Engineer: The target is the bacterial flagellar protein FlgN: MITTKKTAQDILQEELLKERIAVLTRASERLTQALDTLKGIEAGIDEDMALLKAQGESPEFFGPEYRHRAKLISGVNEKIDQFNTAREYAEVRMYYLIVTREALGLRRHQRIEEFYRIPPRKQRLVER

The starting nanobody, numbered sequentially along its chain, is: EVQLVESGGGLVQAGGSLRLSCVASGITLSSDLVAWYRQPPGNERDWVATILGTQPIYADSVKGRFTVSRDNAKNTLYLQMNSLEPEDTATYYCWDDDATIWGQGTLVTVSS

Here is the predicted structure of the unmutated complex.
Amino acid sequence: MITTKKTAQDILQEELLKERIAVLTRASERLTQALDTLKGIEAGIDEDMALLKAQGESPEFFGPEYRHRAKLISGVNEKIDQFNTAREYAEVRMYYLIVTREALGLRRHQRIEEFYRIPPRKQRLVER
Amino acid sequence: EVQLVESGGGLVQAGGSLRLSCVASGITLSSDLVAWYRQPPGNERDWVATILGTQPIYADSVKGRFTVSRDNAKNTLYLQMNSLEPEDTATYYCWDDDATIWGQGTLVTVSS
Repeated sequence: MITTKKTAQDILQEELLKERIAVLTRASERLTQALDTLKGIEAGIDEDMALLKAQGESPEFFGPEYRHRAKLISGVNEKIDQFNTAREYAEVRMYYLIVTREALGLRRHQRIEEFYRIPPRKQRLVER
Repeated sequence: EVQLVESGGGLVQAGGSLRLSCVASGITLSSDLVAWYRQPPGNERDWVATILGTQPIYADSVKGRFTVSRDNAKNTLYLQMNSLEPEDTATYYCWDDDATIWGQGTLVTVSS
């Protein structure tokens, strides 16, 4: 292998690029973790929504069943609030990833946005 | 279907050489940034080498020993690994800044 001797300026430029690559790697990992958190909360919401649908299809409406349904709705709404908070964090992580990419001269972010899709905000259920 | 498929790993003695390949399908390898990473057993994934545009950049631990290159006609990224050391033992992954997936990787084991 033939190697060429590098100037001090070349060495400094490479060190700066390595630092930016490390920051880029960390930013990508943080966004992935934020999206995994969102998927986990959403799965819990989907499970609770399935329970609410099953109860709403029951012909048996009792006084205790109304209180049970209200408790389920309240629990889903707590998870929806957690989801929306986690979603805002994921948007911050996406912003940092894009800024980090631009610091490396990467200007096209369409595939990043397609592959790291952040789901939309969820609306709270109406309590009764 | 977008895939990055790494190959060329294996068992090699310290001081030996291996060449890894990463073939992309369903996507053209990015002209902006492509990279090699590695994950040593029981550890987090570490950066190894990048081609940023046309500029190769290396982690300090592999500089002078590893050479990253690409063949655009074959849609393939390469990592030539020379003077291998036991600490180079890891599963090696390629990465493309347009892709969000990792392949299964290719295991490199360097025995003393």

All structures and binding outcomes here are computer predictions rather than measurements.

What happens if the nanobody's threonine 100, in CDR3, goes to tryptophan?

Analyst: That is predicted to be helpful, and it becomes the baseline. Threonine touches only the target's Tyr116, while the large indole also reaches Arg101, Arg111, Ile112 and Phe115. Broader packing may explain the gain, although the pose also shifts and the nanobody's Tyr37 loses its hydrogen bond to target Thr25.

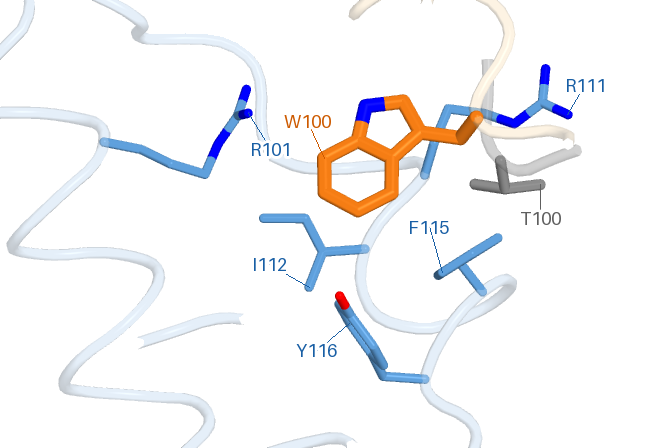
Threonine 100 to tryptophan near Arg111, Ile112 and Phe115, with the old side chain gray, the new one orange and target residues blue. Here and below, any dashes link polar atoms that lie close in one sampled model; a bond that most other predictions lack is treated as absent in the text.

Engineer: And tryptophan 100 to valine?

Analyst: The replacement is predicted to be very harmful. Tryptophan's spread of contacts gives way to a design with no reliable docked position, so there are no new contacts to interpret. Tryptophan stays.

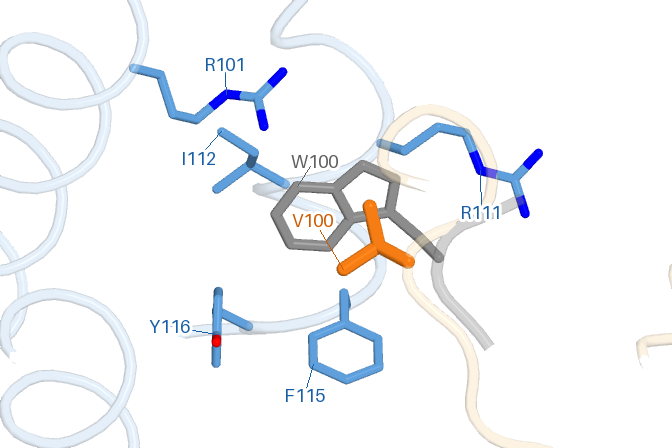
Tryptophan 100 to valine, overlaid on the baseline pose near Arg111, Ile112 and Phe115.

Engineer: How about tryptophan 100 to alanine?

Analyst: Alanine is predicted to be helpful and enters the baseline. It gives up target Arg101 and Tyr116 but keeps Arg111, Ile112 and Phe115. The nanobody's Tyr37 regains its hydrogen bond, and its Trp95 now meets target Ile112. Bulk is evidently unnecessary. Threonine and valine both branch right beside the backbone, a shape that may suit this site less well.

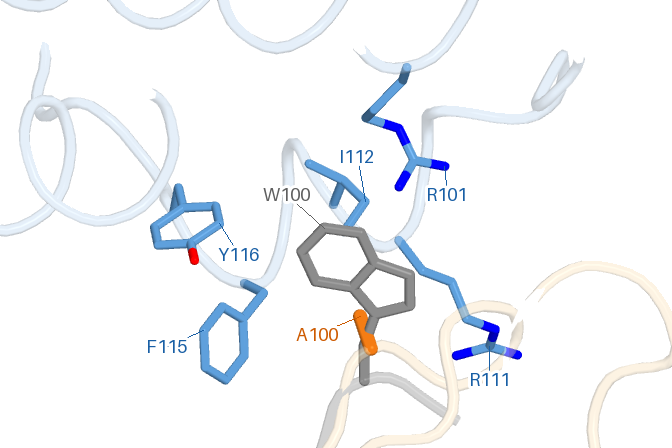
Tryptophan 100 to alanine beside Arg111, Ile112 and Phe115.

Engineer: In CDR2, what about leucine 52 to arginine with isoleucine 57 to leucine?

Analyst: Together they are predicted to be strongly harmful. Leu52 only grazes target Leu17 and Leu104, whereas arginine hydrogen-bonds to the Leu104 backbone. Position 57 keeps target Leu17 but trades Lys18 and Ile21 for Glu14. A charge among leucines may be costly, though the two effects cannot be separated. Neither is kept.

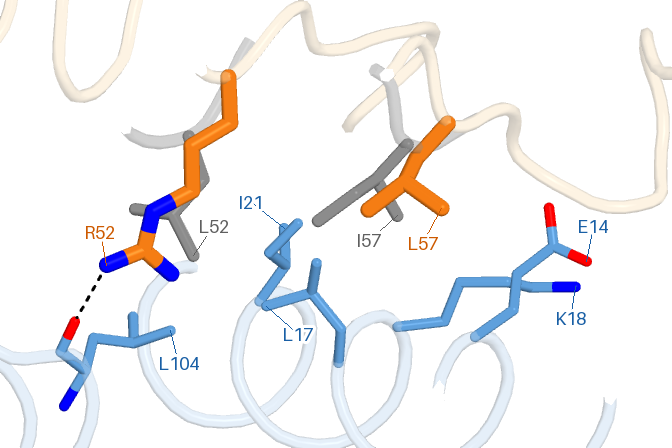
Leucine 52 to arginine and isoleucine 57 to leucine near Glu14, Leu17, Ile21 and Leu104.

Engineer: Suppose aspartate 97 goes to asparagine and alanine 100 to histidine, both in CDR3.

Analyst: That design is predicted to be very harmful and is dropped. No dependable pose emerges. Asparagine lacks the charge behind Asp97's salt bridge to target Arg101, and histidine puts a polar ring where alanine meets Ile112 and Phe115. Either could be responsible.

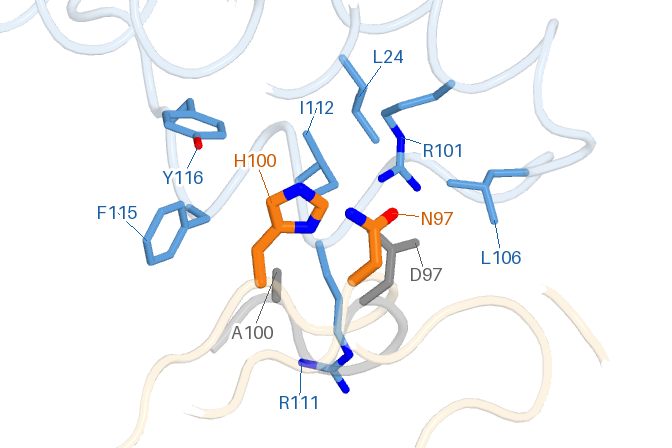
Aspartate 97 to asparagine and alanine 100 to histidine, overlaid on the baseline pose near Arg101, Ile112 and Phe115.

Engineer: What does tryptophan 95 to lysine do, at the start of CDR3?

Analyst: It is predicted to be severely harmful, so the baseline stands. The indole rests against target Ile112 and Phe115. Lysine instead hydrogen-bonds to target Ser28, the pose moves, and the nanobody's Ala100 leaves Arg111 and Ile112. A polar bond appears to be a poor substitute for that hydrophobic packing.

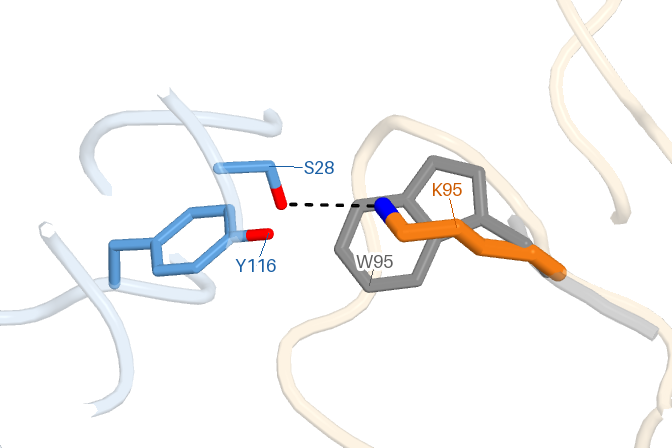
Tryptophan 95 to lysine near Ser28 and Tyr116, with the old binder overlaid on the new pose.

Engineer: Take threonine 50 to leucine and glutamine 55 to aspartate in CDR2, plus aspartate 98 to glutamate in CDR3.

Analyst: The combination is predicted to be very harmful and is set aside. Position 50 still touches target Ile21, and position 55 loses its faint contacts. Glu98 turns a glancing contact with target Arg111 into a salt bridge, but the pose shifts and the nanobody's Trp95 comes off Ile112. No single replacement can be blamed.

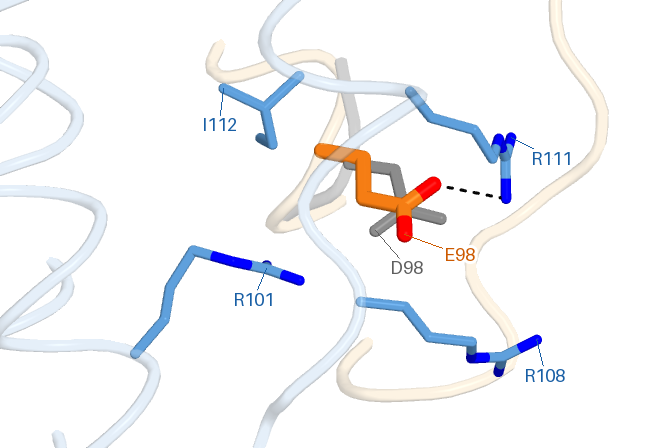
Aspartate 98 to glutamate near Arg111 and Ile112, with the old binder overlaid on the new pose.

Engineer: What about glycine 53 to phenylalanine, in CDR2?

Analyst: This is predicted to be harmless, with essentially no change, and the baseline keeps glycine. Glycine makes no lasting contact, while the ring lies against Gly105 in a target loop. The nanobody's Ala100 loses target Phe115, which may offset that addition.

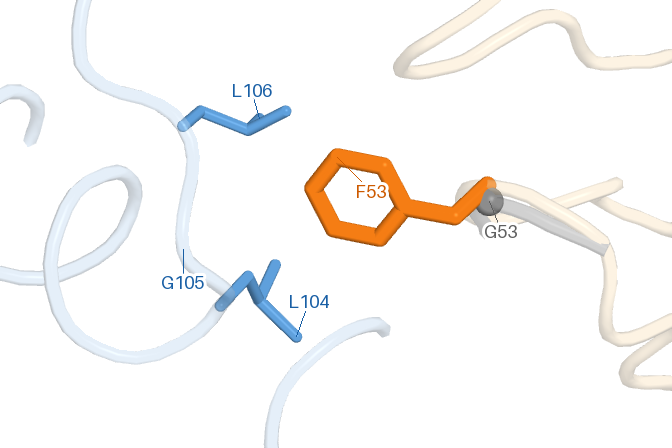
Glycine 53 to phenylalanine beside Leu104, Gly105 and Leu106.

Engineer: And threonine 50 to tyrosine, leucine 52 to isoleucine and aspartate 97 to asparagine?

Analyst: They are predicted to be highly harmful and are discarded. The nanobody finds no convincing placement. Asparagine again removes the charge facing target Arg101, but tyrosine could also crowd Ile21, and isoleucine reshapes a light contact with Leu17 and Leu104. The cause remains open.

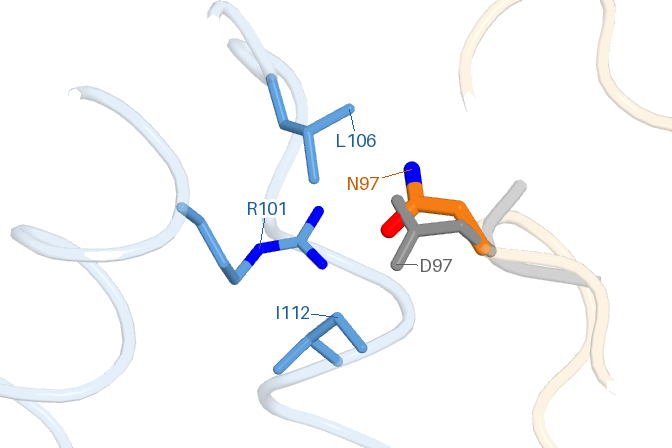
Aspartate 97 to asparagine, overlaid on the baseline pose near Arg101, Leu106 and Ile112.

Engineer: How does threonine 50 to glutamine fare with isoleucine 57 to methionine?

Analyst: The pair is predicted to be very harmful, leaving the baseline unchanged. Both original residues touch Ile21 on a target helix, and the new design has no trustworthy pose. A longer, polar glutamine may suit that nonpolar spot poorly, but it is not tested alone.

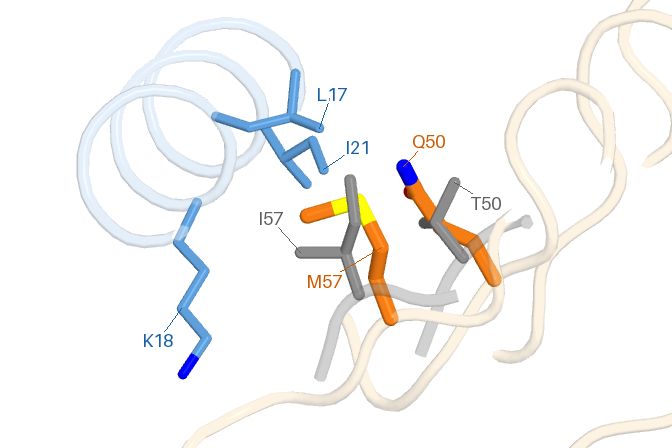
Threonine 50 to glutamine and isoleucine 57 to methionine near Leu17, Lys18 and Ile21.

Engineer: What if tryptophan 95 goes to isoleucine?

Analyst: Isoleucine is predicted to be strongly harmful, so tryptophan remains. The packing against target Ile112 and Phe115 gives way to no stable contact at this position. Taken with lysine, this suggests the site needs the broad ring, and hydrophobicity alone is insufficient.

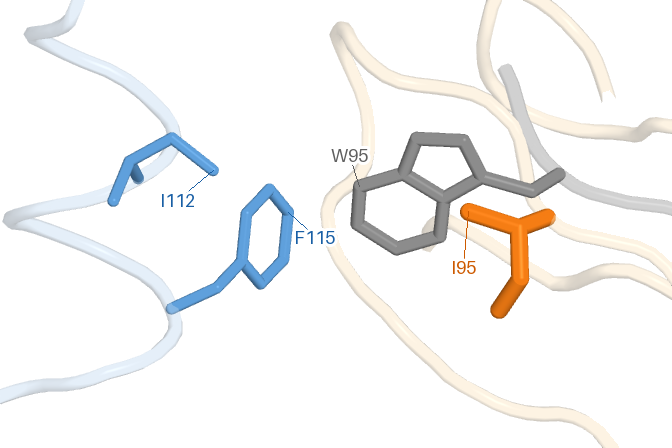
Tryptophan 95 to isoleucine near Ile112 and Phe115.

Engineer: Consider leucine 33 to glycine in CDR1, isoleucine 57 to valine, and alanine 99 to leucine in CDR3.

Analyst: This design is predicted to be very harmful and is not retained. Its docking is unresolved. Glycine removes the side chain touching target Leu106, valine shortens the one against Leu17, Lys18 and Ile21, and leucine adds bulk near Arg111. Lost packing is a plausible but unproven cause.

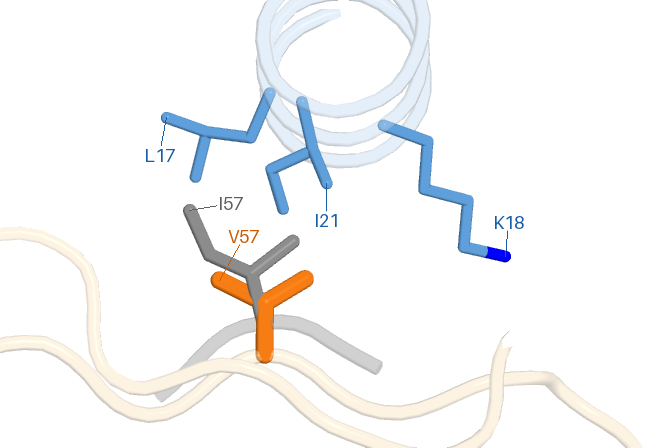
Isoleucine 57 to valine near Leu17, Lys18 and Ile21.

Engineer: What about glycine 53 to phenylalanine with its CDR2 neighbor tyrosine 58 to glutamate, and aspartate 98 to glycine?

Analyst: The trio is predicted to be helpful, and all three join the baseline. Phe53 again meets target Gly105, while positions 58 and 98 only skim Lys18 and Arg111, as before. Phenylalanine alone makes no difference, so the others probably matter. Glutamate could complement the lysine's charge and glycine could relax CDR3, but the contacts do not settle it.

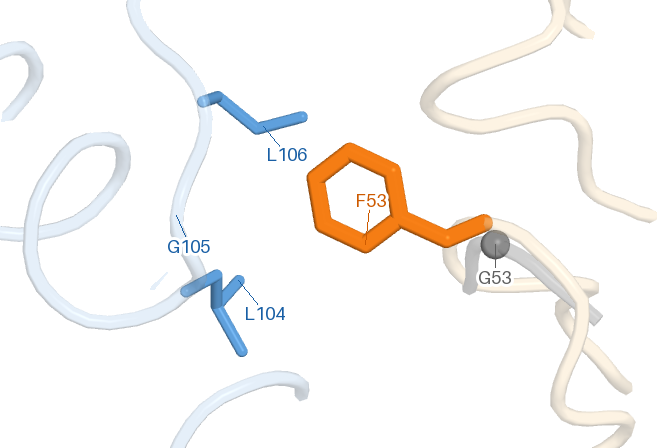
Glycine 53 to phenylalanine near Leu104, Gly105 and Leu106.

Engineer: From there, phenylalanine 53 to tyrosine, aspartate 97 to glutamate and alanine 100 to tryptophan?

Analyst: Those are predicted to be severely harmful, and none is adopted. Tyr53 hydrogen-bonds to the target's Gly105 backbone, and Glu97 preserves the salt bridge to Arg101. However, the pose shifts, and position 100 leaves target Arg111 and Ile112 for Ser28, Thr32 and Tyr116. The nanobody's Trp95 loses Ile112 too. The larger side chains may be displacing CDR3.

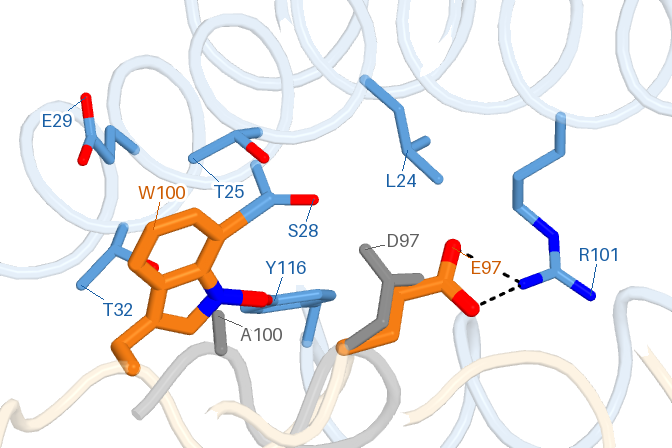
Aspartate 97 to glutamate and alanine 100 to tryptophan near Ser28, Thr32 and Arg101, with the old binder overlaid on the new pose.

Engineer: And aspartate 97 to proline by itself?

Analyst: Proline is predicted to be very harmful, so aspartate stays. The salt bridge to target Arg101 gives way to a backbone hydrogen bond with Tyr116. In the altered pose, the nanobody's Trp95 and Ala100 both lose Ile112. The missing charge or the constrained backbone could explain it.

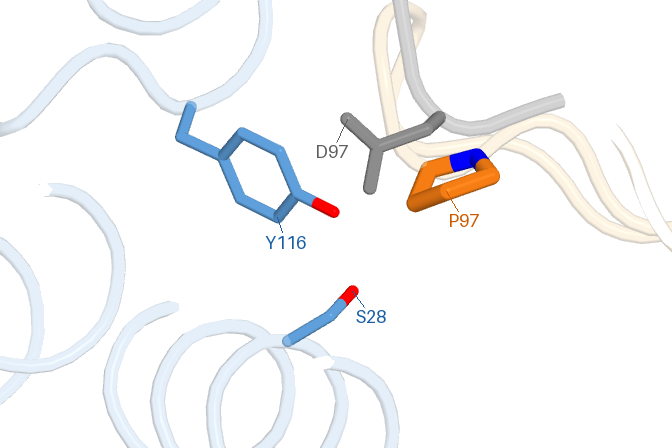
Aspartate 97 to proline near Ser28 and Tyr116, with the old binder overlaid on the new pose.

Engineer: How about glycine 98 to proline with alanine 100 to valine?

Analyst: That pairing is predicted to be highly harmful and is left out. Proline presses on target Arg111 and Ile112, where glycine only brushes Arg111. The nanobody shifts, and valine swaps alanine's whole patch for target Tyr116. This fits the earlier valine result, though proline may contribute.

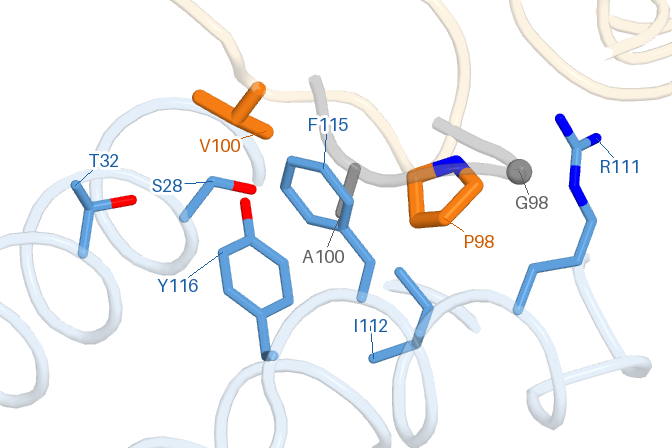
Glycine 98 to proline and alanine 100 to valine near Arg111, Ile112 and Tyr116, with the old binder overlaid on the new pose.

Engineer: What about threonine 50 to proline with isoleucine 57 to leucine?

Analyst: These are predicted to be helpful, and both enter the baseline. Proline keeps the contact with target Ile21, while position 57 moves from Leu17, Lys18 and Ile21 to Glu14. The nanobody's Tyr37 loses its hydrogen bond to Thr25. The contacts do not explain the gain. Proline might steady CDR2, but neither replacement is isolated.

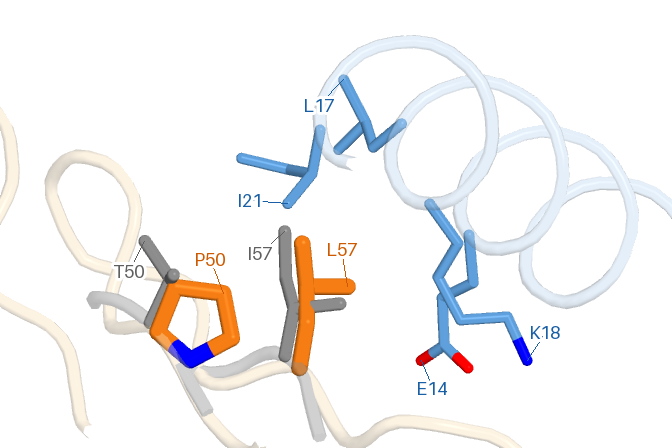
Threonine 50 to proline and isoleucine 57 to leucine near Glu14, Leu17, Lys18 and Ile21.

Engineer: Then leucine 57 to methionine with alanine 100 to valine?

Analyst: The design is predicted to be very harmful and is not carried forward. Methionine adds target Leu17, Lys18 and Ile21 to leucine's Glu14 contact. Valine holds Phe115 but loses Arg111 and Ile112, and the nanobody's Trp95 also leaves Ile112. Given its earlier results, valine is the likelier cause.

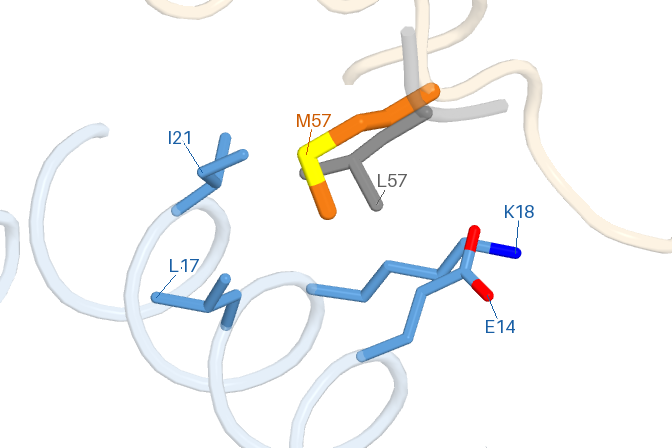
Leucine 57 to methionine near Glu14, Leu17, Lys18 and Ile21.

Engineer: And leucine 57 to methionine alone?

Analyst: It is predicted to be harmless, about level with the baseline, which keeps leucine. Methionine exchanges target Glu14 for Leu17 and Ile21. That tolerance points to valine as the problem in the previous design.

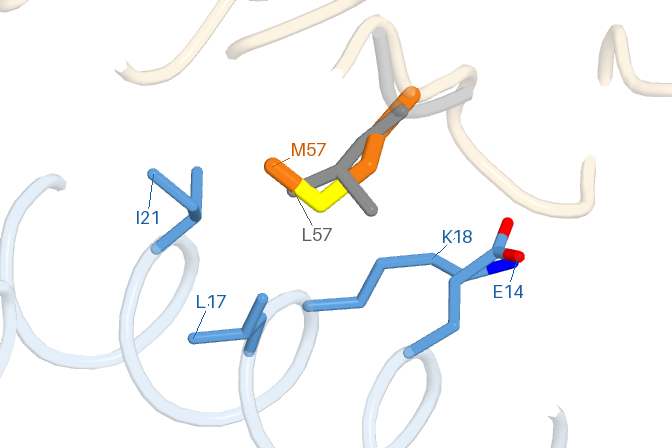
Leucine 57 to methionine beside Glu14, Leu17 and Ile21.

Engineer: Which design comes out best overall?

Analyst: The one carrying Pro50, Phe53, Leu57, Glu58, Gly98 and Ala100. It has a confidently modelled interface and is predicted to bind far better than the start.

Its sequence is: EVQLVESGGGLVQAGGSLRLSCVASGITLSSDLVAWYRQPPGNERDWVAPILFTQPLEADSVKGRFTVSRDNAKNTLYLQMNSLEPEDTATYYCWDDGAAIWGQGTLVTVSS

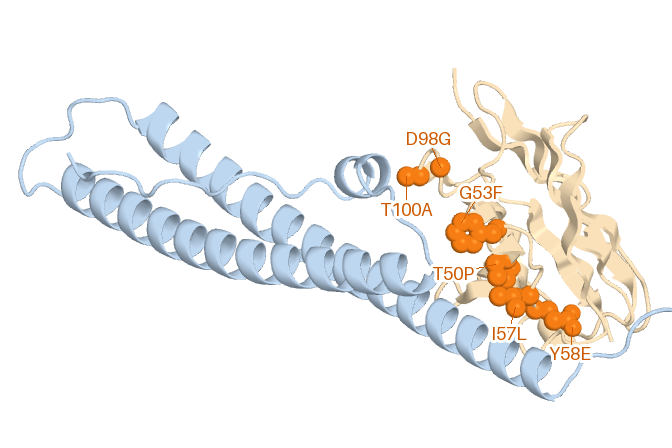
The final complex, with the target pale blue, the binder pale orange and the changed side chains as orange spheres.

Engineer: So what does FlgN want from a binder?

Analyst: The predictions favor a CDR3 fitted to the target's Arg111, Ile112 and Phe115. On the nanobody, that means a broad aromatic at 95, alanine at 100 and the framework's Trp102 against Phe115. They also favor aspartate at 97, paired with target Arg101, although only proline tests that position alone.

Along the target helix from Glu14 to Ile21, they favor nonpolar packing from the nanobody's Trp47, Pro50 and Leu52, with leucine or methionine at 57 and Asp60 pairing with target Lys18. The nanobody's Leu33 and Phe53 cover the target loop at Gly105 and Leu106. Several of these roles rest on modelled contacts or combined replacements only.

The predictions argue against valine at 100, losing the ring at 95 and proline at 97. They also warn against chasing new hydrogen bonds or salt bridges that shift the pose, since designs in which Trp95 slips off target Ile112 consistently fare much worse.